Q: A lone tryptophan sits among the tyrosines and phenylalanines lining this site. The target is an Escherichia coli protein annotated as containing a calcium/calmodulin-dependent protein kinase II association domain.

Its sequence is: MVSENYLSDAVLLPTVSNKARLTDAERVDYFEHFLAKKPTGKIDMRTIRLGCNKAIDTGTYTFTFADKSTVSARYTFTYAWDGKEWKISTHHSSAMPEG

The starting minibinder, 94 residues long, is: GPSRDEIIQLFGLQSIVFLFLEEMIAAAEEDDDADEDEVEELKQFRSLFRRNASKGAKHFLRSTGFSFSSSSDDSNMTFTSDDLLKLMKAIAKQ

The two are predicted to dock like this:
């Protein structure tokens, strides 16, 4: 289980104080060599439970690396409606079980 | 409001994008040849996506036609690095 809290990522990168901001085009170019290896993600199964203002997406997925090795994981996302848009409320994922 | 199918597509896309980014970051952190600045930029994009996930996902679905459940076998949905590049460009145009 991921132990991190998602509360404070909005303060992570002030636009003027700590480092120069890359343009989105520069960011895409920066990742080009990694992405040229064509990693993929695949949802193998999922169940979505949708309530009035909350939802849960849970399932399994497989990530395939450039060398064709894979990692499979279980995931759960919860979503909440804030009056304007759906937002991720919590997120948990774990690689395949111990053993 | 949005249809059930639209909501399902939005959640599926938000979930798989986040999972894809998490695996890319984890792999880059364990790769001795990976550029430390590249890892930091991936983390910054993850944060940007988290703040804008619903809006970016909606724009991406509208502009690309990406779909998880358009077929009778929707258990095999794949998200690729090309899809990620399209999403990054879609978010940049907002």
């Amino acid at each position: 289980m991921v132990s991190e809290n998602y509360l404070s990522d909005a303060v992570l990168l002030p636009t003027v104080s700590n480092k120069a901001r890359l343009t989105d085009a520069e960011r895409v170019d920066y990742f080009e060599h990694f992405l040229a290896k064509k990693p993929t993600g695949k949802i193998d199964m999922r169940t979505i439970r949708l309530g009035c203002n909350k939802a849960i997406d849970t399932g399994t997925y497989t990530f395939t690396f450039a060398d064709k090795s894979t990692v499979s994981a279980r995931y759960t996302f919860t979503y909440a409606w804030d009056g304007k848009e759906w937002k991720i409320s919590t997120h948990h994922s774990s690689a395949m079980p111990e053993g | 409001g949005p249809s059930r199918d639209e909501i399902i597509q939005l959640f599926g896309l938000q979930s798989i994008v986040f999972l894809f980014l998490e695996e890319m970051i984890a792999a880059a952190e364990e790769d001795d040849d990976a550029d430390e600045d590249e890892v930091e930029e991936l983390k910054q994009f993850r944060s940007l996506f988290r703040r804008n996930a619903s809006k970016g996902a909606k724009h991406f679905l509208r502009s690309t036609g990406f779909s998880f459940s358009s077929s009778s076998d929707d258990s095999n949905m794949t998200f690729t690095s090309d899809d990620l590049l399209k999403l990054m460009k879609a978010i940049a145009k907002q």

How do they fit together?

A: The structures and outcomes here are computed, not measured, so real binding may differ. The binder's first helix lies across the target's sheet, its second and fourth helices meet the target helix bearing F31, and a short binder strand pairs with target G41 and I43.

Q: With that as the working design, what does F68Y do?

A: Binder F68, in a loop, only grazes target R46. The edit is predicted to leave binding about the same. Tyrosine rests against R46 and hydrogen-bonds to it, apparently for little net benefit, so it is not kept.

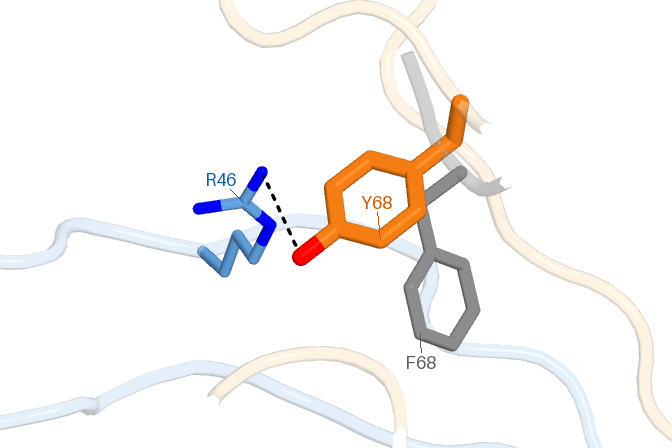
F68Y beside target R46, with the old side chain gray, the new one orange and target residues blue. The close-ups each come from a single predicted structure, whose polar contacts are dashed; the text follows the consensus of the predictions, so the two can differ.

Q: What about I7T, L19T and E40D together?

A: In the first helix, I7 touches target L50, and L19 lies against Y61, Y75 and F77. E40, in the second, has no steady partner. This candidate is predicted to diminish binding and is dropped. T7 keeps L50 and adds W86, and D40 stays free, but T19 loses Y75. A short, polar threonine may fill that aromatic pocket poorly, though no edit is isolated.

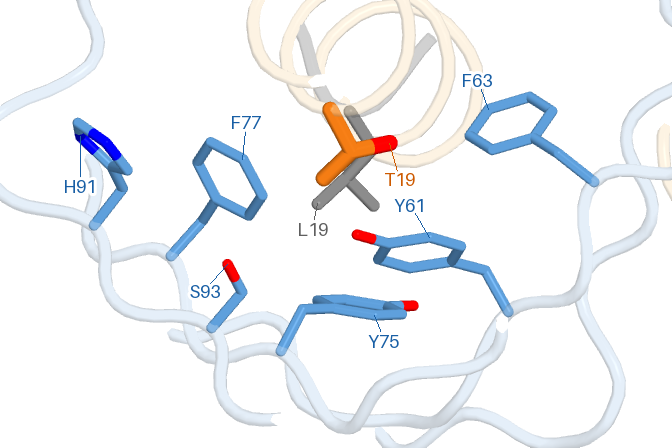
L19T among target Y61, Y75, F77 and their neighbors.

Q: And F20D alone?

A: F20 reaches from the first helix to target P39, T40 and F63. Aspartate is predicted to diminish binding sharply, and F20 stays. No reliable pose emerges, plausibly because a small, charged group is costly to bury where a large nonpolar ring fits.

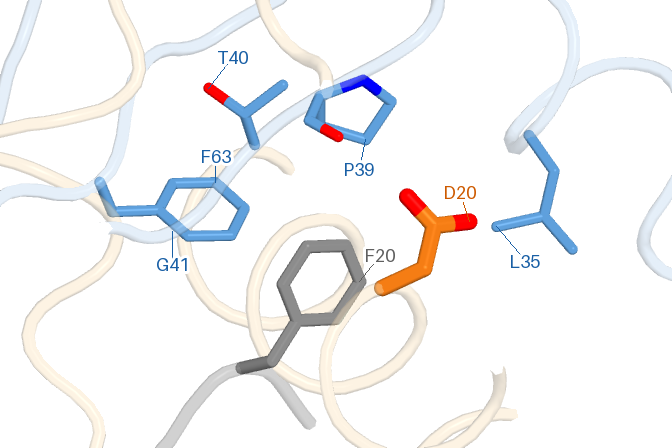
F20D laid onto the earlier design's pose, near target P39, T40 and F63.

Q: How does a candidate with I7P, F45I and F79Y fare?

A: I7 touches target L50, F45 in the second helix brushes R27, and F79 in the strand shares a backbone hydrogen bond with G41. The set is predicted to diminish binding greatly and is discarded, with no dependable placement on the target. Proline could disrupt the first helix, but the other edits may contribute.

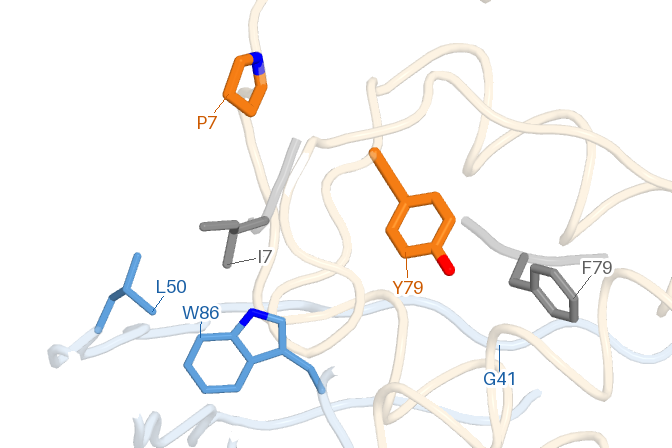
F79Y and I7P laid onto the earlier design's pose, with target G41, L50 and W86.

Q: Suppose the edits are D37W and M77Y?

A: D37, in the second helix, rests on target Y30, while M77 pairs its backbone with I43. Predicted binding hardly moves, and neither is adopted. W37 still meets Y30, whereas Y77 loses the backbone bond and only skims G41, K42 and I43. The added bulk seems to buy nothing overall.

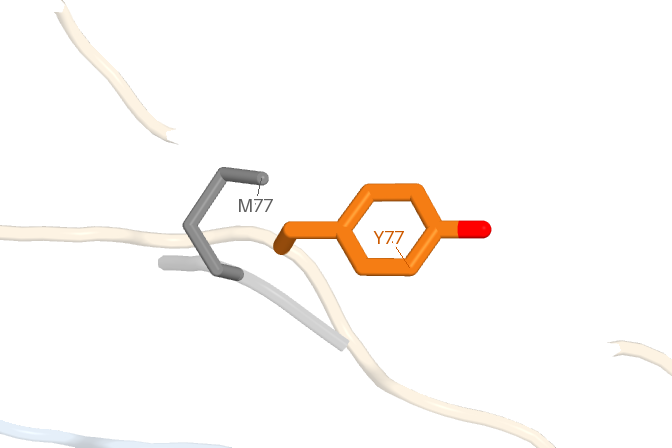
M77Y, with no target residue close enough to be drawn.

Q: What happens with F20M?

A: The ring being replaced sits against target P39, T40 and F63. Binding is expected to hold level, so the working design stands. Methionine keeps T40 and F63 and trades P39 for G41. Set beside aspartate, this suggests that the position needs uncharged bulk more than a ring.

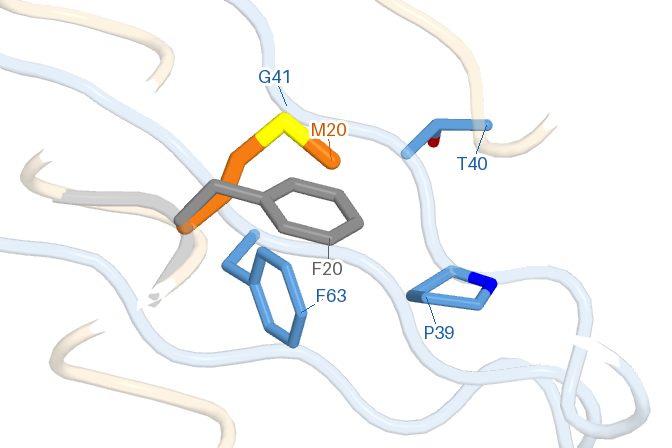
F20M with target P39, T40, G41 and F63.

Q: And F11I?

A: F11, in the first helix, contacts target I48, L50, A55, Y79 and W86, and its backbone hydrogen-bonds to Y79. Isoleucine is predicted to boost binding and enters the working design. It retains I48, W86 and both interactions with Y79. Elsewhere, binder R4 bonds to the backbone of L50, F18 reaches H91 and F20 reaches G41. Perhaps the smaller hydrophobic side chain lets the helix settle better on the sheet.

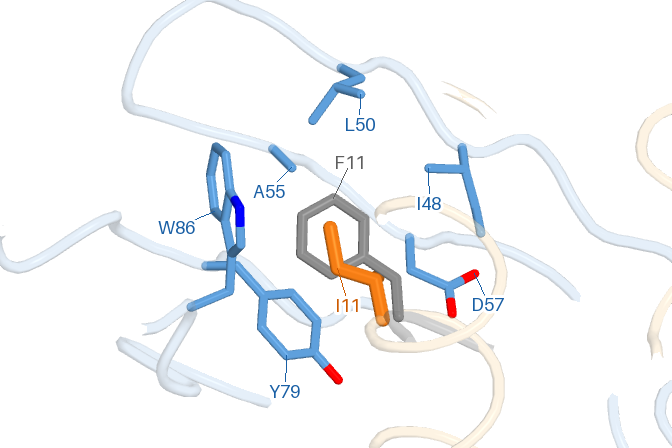
F11I among target I48, L50, A55, Y79 and W86.

Q: What do F20Y, F79M and A92S do on that background?

A: F20 touches target P39, T40, G41 and F63, F79 pairs with G41, and A92 in the fourth helix grazes D24. No real change in binding is predicted, and none is retained. Y20 hydrogen-bonds to the backbone of P39, and S92 leans on D24. M79 preserves the strand pairing, which apparently does not require a ring.

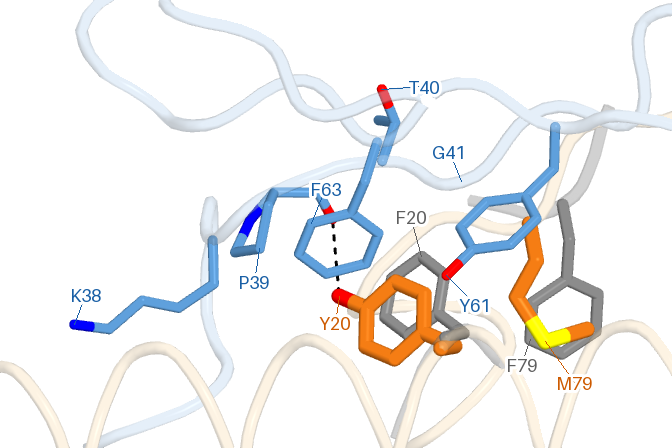
F20Y and F79M near target P39, T40, G41 and F63.

Q: How about R4W, D37E and S69D?

A: R4, early in the first helix, lies against target L50 and bonds to its backbone. D37 now only skims K19 and Y30, and loop residue S69 has no steady partner. With predicted binding much the same, the candidate is set aside. W4 keeps the L50 contact without the hydrogen bond, E37 brushes N18 and Y30, and D69 stays free, so these positions look peripheral here.

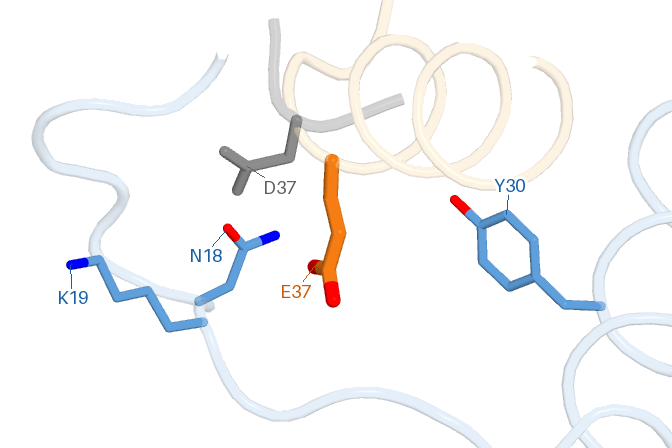
D37E near target N18, K19 and Y30.

Q: What of I91K with A92Y?

A: Both are in the fourth helix, where I91 makes no lasting contact and A92 just reaches target D24. The pair is expected to leave binding unchanged and is not carried forward. K91 remains free, while Y92 lies against D24 and R27 and hydrogen-bonds to R27. The contacts do not explain why that brings no gain.

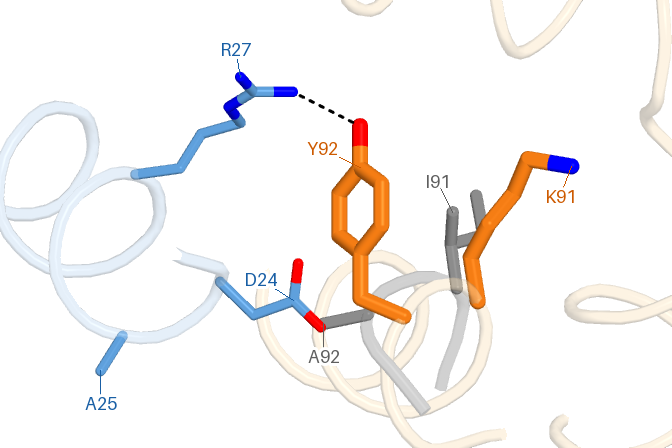
A92Y and I91K with target D24, A25 and R27.

Q: And F18H with S72E?

A: F18, in the first helix, touches target F77, I88 and H91, while loop residue S72 has no steady contact. Together the edits are predicted to boost binding, and both join the working design. H18 keeps F77 and I88. E72 makes a backbone bond with I48 and a salt bridge with R49, and nearby binder S69 bonds to R46. Anchoring this loop along the target's arginine-bearing strand may be the benefit, though neither edit appears alone.

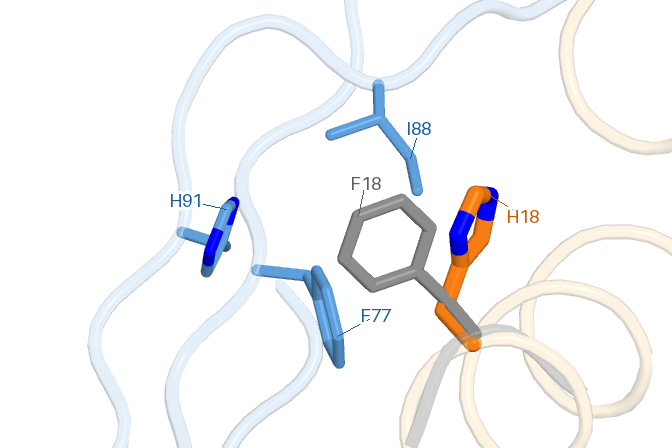
F18H beside target F77, I88 and H91.

Q: What follows from Q44E, H59K and F79V?

A: Q44, in the second helix, rests on target R27, H59 in the third has no steady partner, and F79 pairs with G41. The combination is predicted to diminish binding, so it is left behind. E44 adds a salt bridge to R21, K59 stays free and V79 keeps the pairing, but binder S69 loses its bond to R46. That loss might matter, although the cause cannot be assigned to one edit.

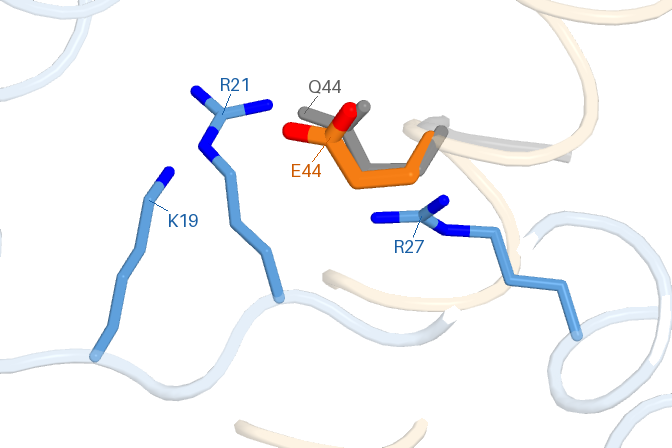
Q44E near target K19, R21 and R27.

Q: What if I11L comes with L19A?

A: I11 contacts target I48, Y79 and W86, and L19 contacts Y61, Y75 and F77. These edits are predicted to diminish binding and are not kept. L11 preserves its partners, but A19 reaches only Y61. An underfilled pocket is the likelier cause, echoing the candidate with T19, though I11L cannot be cleared.

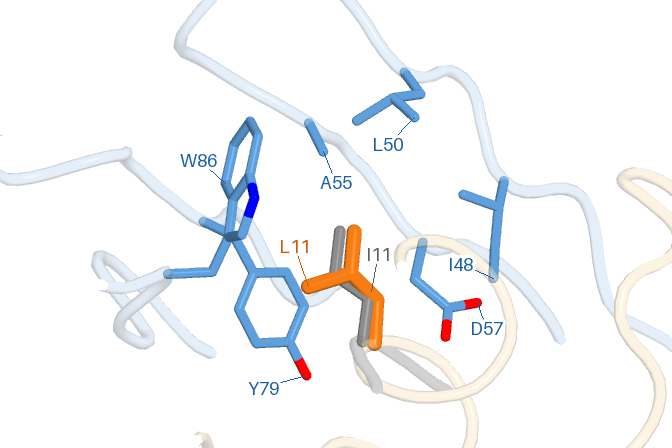
I11L among target I48, Y79, W86 and their neighbors.

Q: How do R50A, A53G and M88Y turn out?

A: R50 in the second helix and A53 in the following loop lack steady contacts, while M88 in the fourth helix touches target V28. This candidate is predicted to boost binding and becomes the working design. Y88 spreads across R27, V28 and F31, A50 grazes K87, and G53 grazes W86 and K87. Binder E38 also gains a hydrogen bond to H33. The broad ring may cover the target helix better, or the smaller residues may ease the fit near W86.

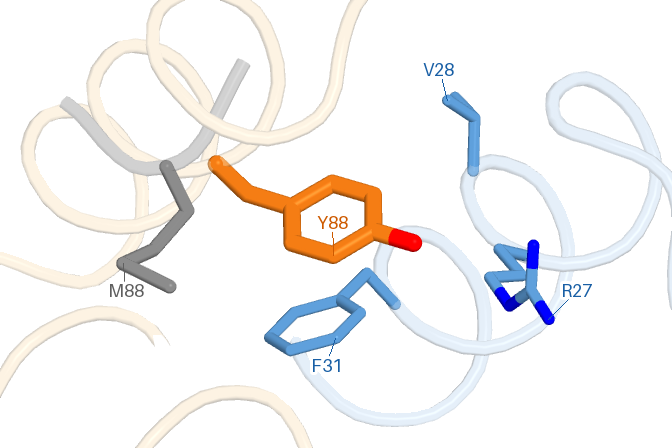
M88Y against target R27, V28 and F31.

Q: And D37K plus L85F?

A: D37 lies on target Y30, and L85, in the fourth helix, on E32. Binding is predicted to stay about level, leaving the working design as it is. K37 keeps Y30, and F85 adds V28 and L35. Binder K89 loses its salt bridge to E32, which may offset the extra packing.

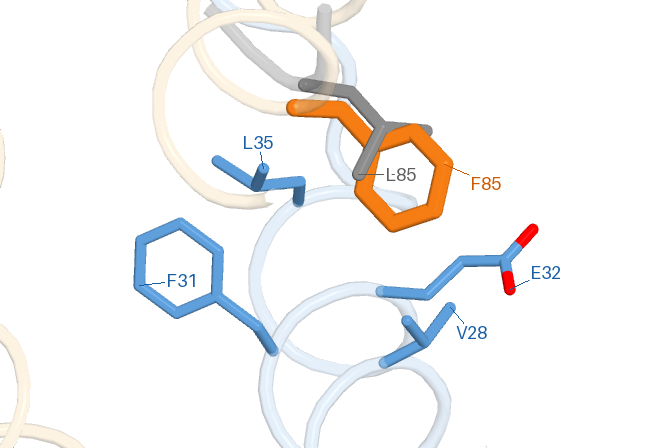
L85F with target V28, F31, E32 and L35.

Q: What about I11R, E23W and T78D?

A: In the first helix, I11 sits against target Y79 and W86, and E23 against Y61 and F63. T78, in the strand, skims G41 and K42. The trio is predicted to diminish binding severely and is rejected. There is no trustworthy pose to inspect. A charge in the nonpolar pocket at position 11, or crowding by tryptophan, could be responsible, but the edits are not separated.

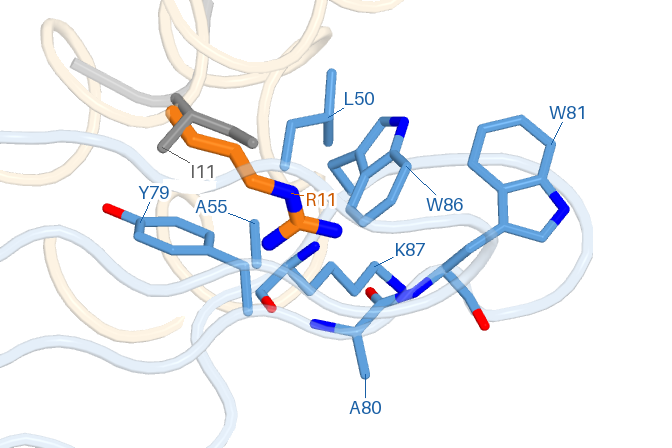
I11R laid onto the earlier design's pose, near target L50, Y79 and W86.

Q: What does S81K do by itself?

A: S81, at the start of the fourth helix, touches target L35 and K38 and bonds to the backbone of P39 through both its own backbone and its hydroxyl. Lysine is predicted to diminish binding by a wide margin, so serine remains. K81 keeps only L35, and distant hydrogen bonds to Y61, H33 and K87 also disappear. The long side chain probably cannot fit this tight junction and shifts the binder.

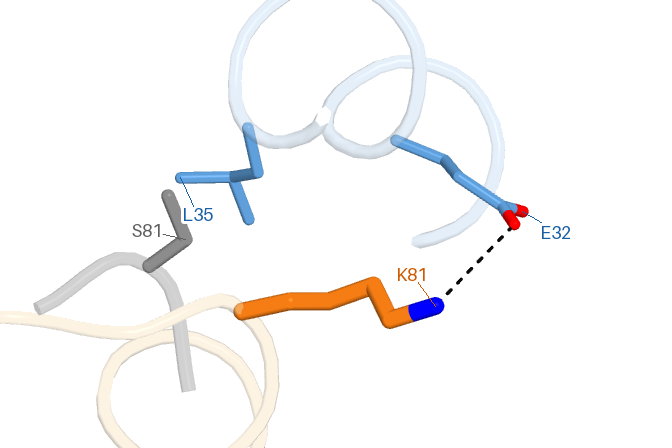
S81K, with the old binder laid onto the new pose, near target E32 and L35.

Q: And L19H?

A: Leucine lies among target Y61, Y75 and F77. The prediction is for essentially unaltered binding, and L19 is retained. Histidine keeps those partners and adds H91. Since the shorter threonine and alanine both lose Y75, reach may matter more here than strict hydrophobicity.

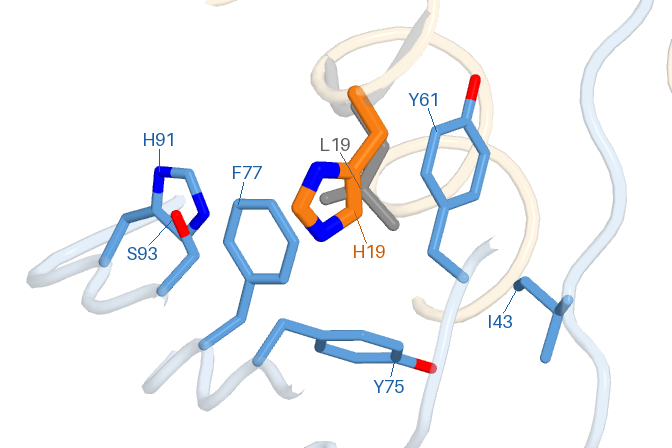
L19H among target Y61, Y75, F77 and H91.

Q: What comes of D31Y with K55R?

A: Loop residue D31 has no steady contact, while K55, in the third helix, touches target E85 and bonds to it through its backbone. The pair is predicted neither to boost nor to diminish binding and is not adopted. Y31 stays free. R55 adds a salt bridge to E85, perhaps too exposed to water to count for much.

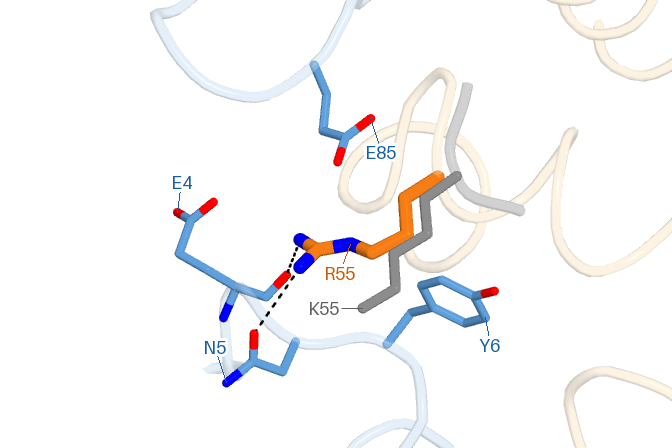
K55R with target E4, N5, Y6 and E85.

Q: Which design is best overall?

A: The working design carrying F11I, F18H, R50A, A53G, S72E and M88Y. Together these are predicted to boost binding greatly over the start, with a confidently modelled interface.

Its sequence is: GPSRDEIIQLIGLQSIVHLFLEEMIAAAEEDDDADEDEVEELKQFRSLFARNGSKGAKHFLRSTGFSFSSSEDDSNMTFTSDDLLKLYKAIAKQ

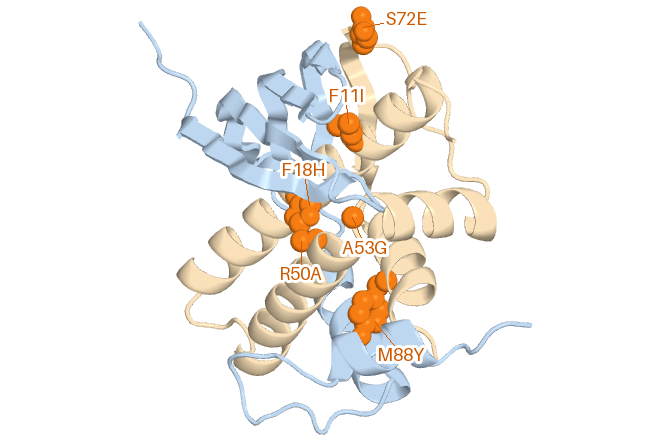
The whole final complex, with the target pale blue, the binder pale orange and side chains that differ from the start as orange spheres.

Q: So what does this target want from a binder?

A: The predictions favor a first helix fitted closely to the target's aromatic sheet. That means a compact hydrophobic residue such as isoleucine at binder position 11, against Y79 and W86, a side chain at 19 long enough to reach Y75, and uncharged bulk at 20, against F63.

Along the sheet's edge, they favor backbone pairing with the target and a small hydrogen-bonding serine at 81, beside P39. Glutamate at 72, facing R49, and tyrosine at 88, over V28 and F31, belong to favored combinations, though neither is shown to help alone.

The predictions argue against aspartate at 20 and lysine at 81 and, less certainly, against short residues at 19, a charge at 11 or proline in the first helix. Extra hydrogen bonds or salt bridges at the rim often leave predicted binding unchanged, so the fit of the central side chains comes first.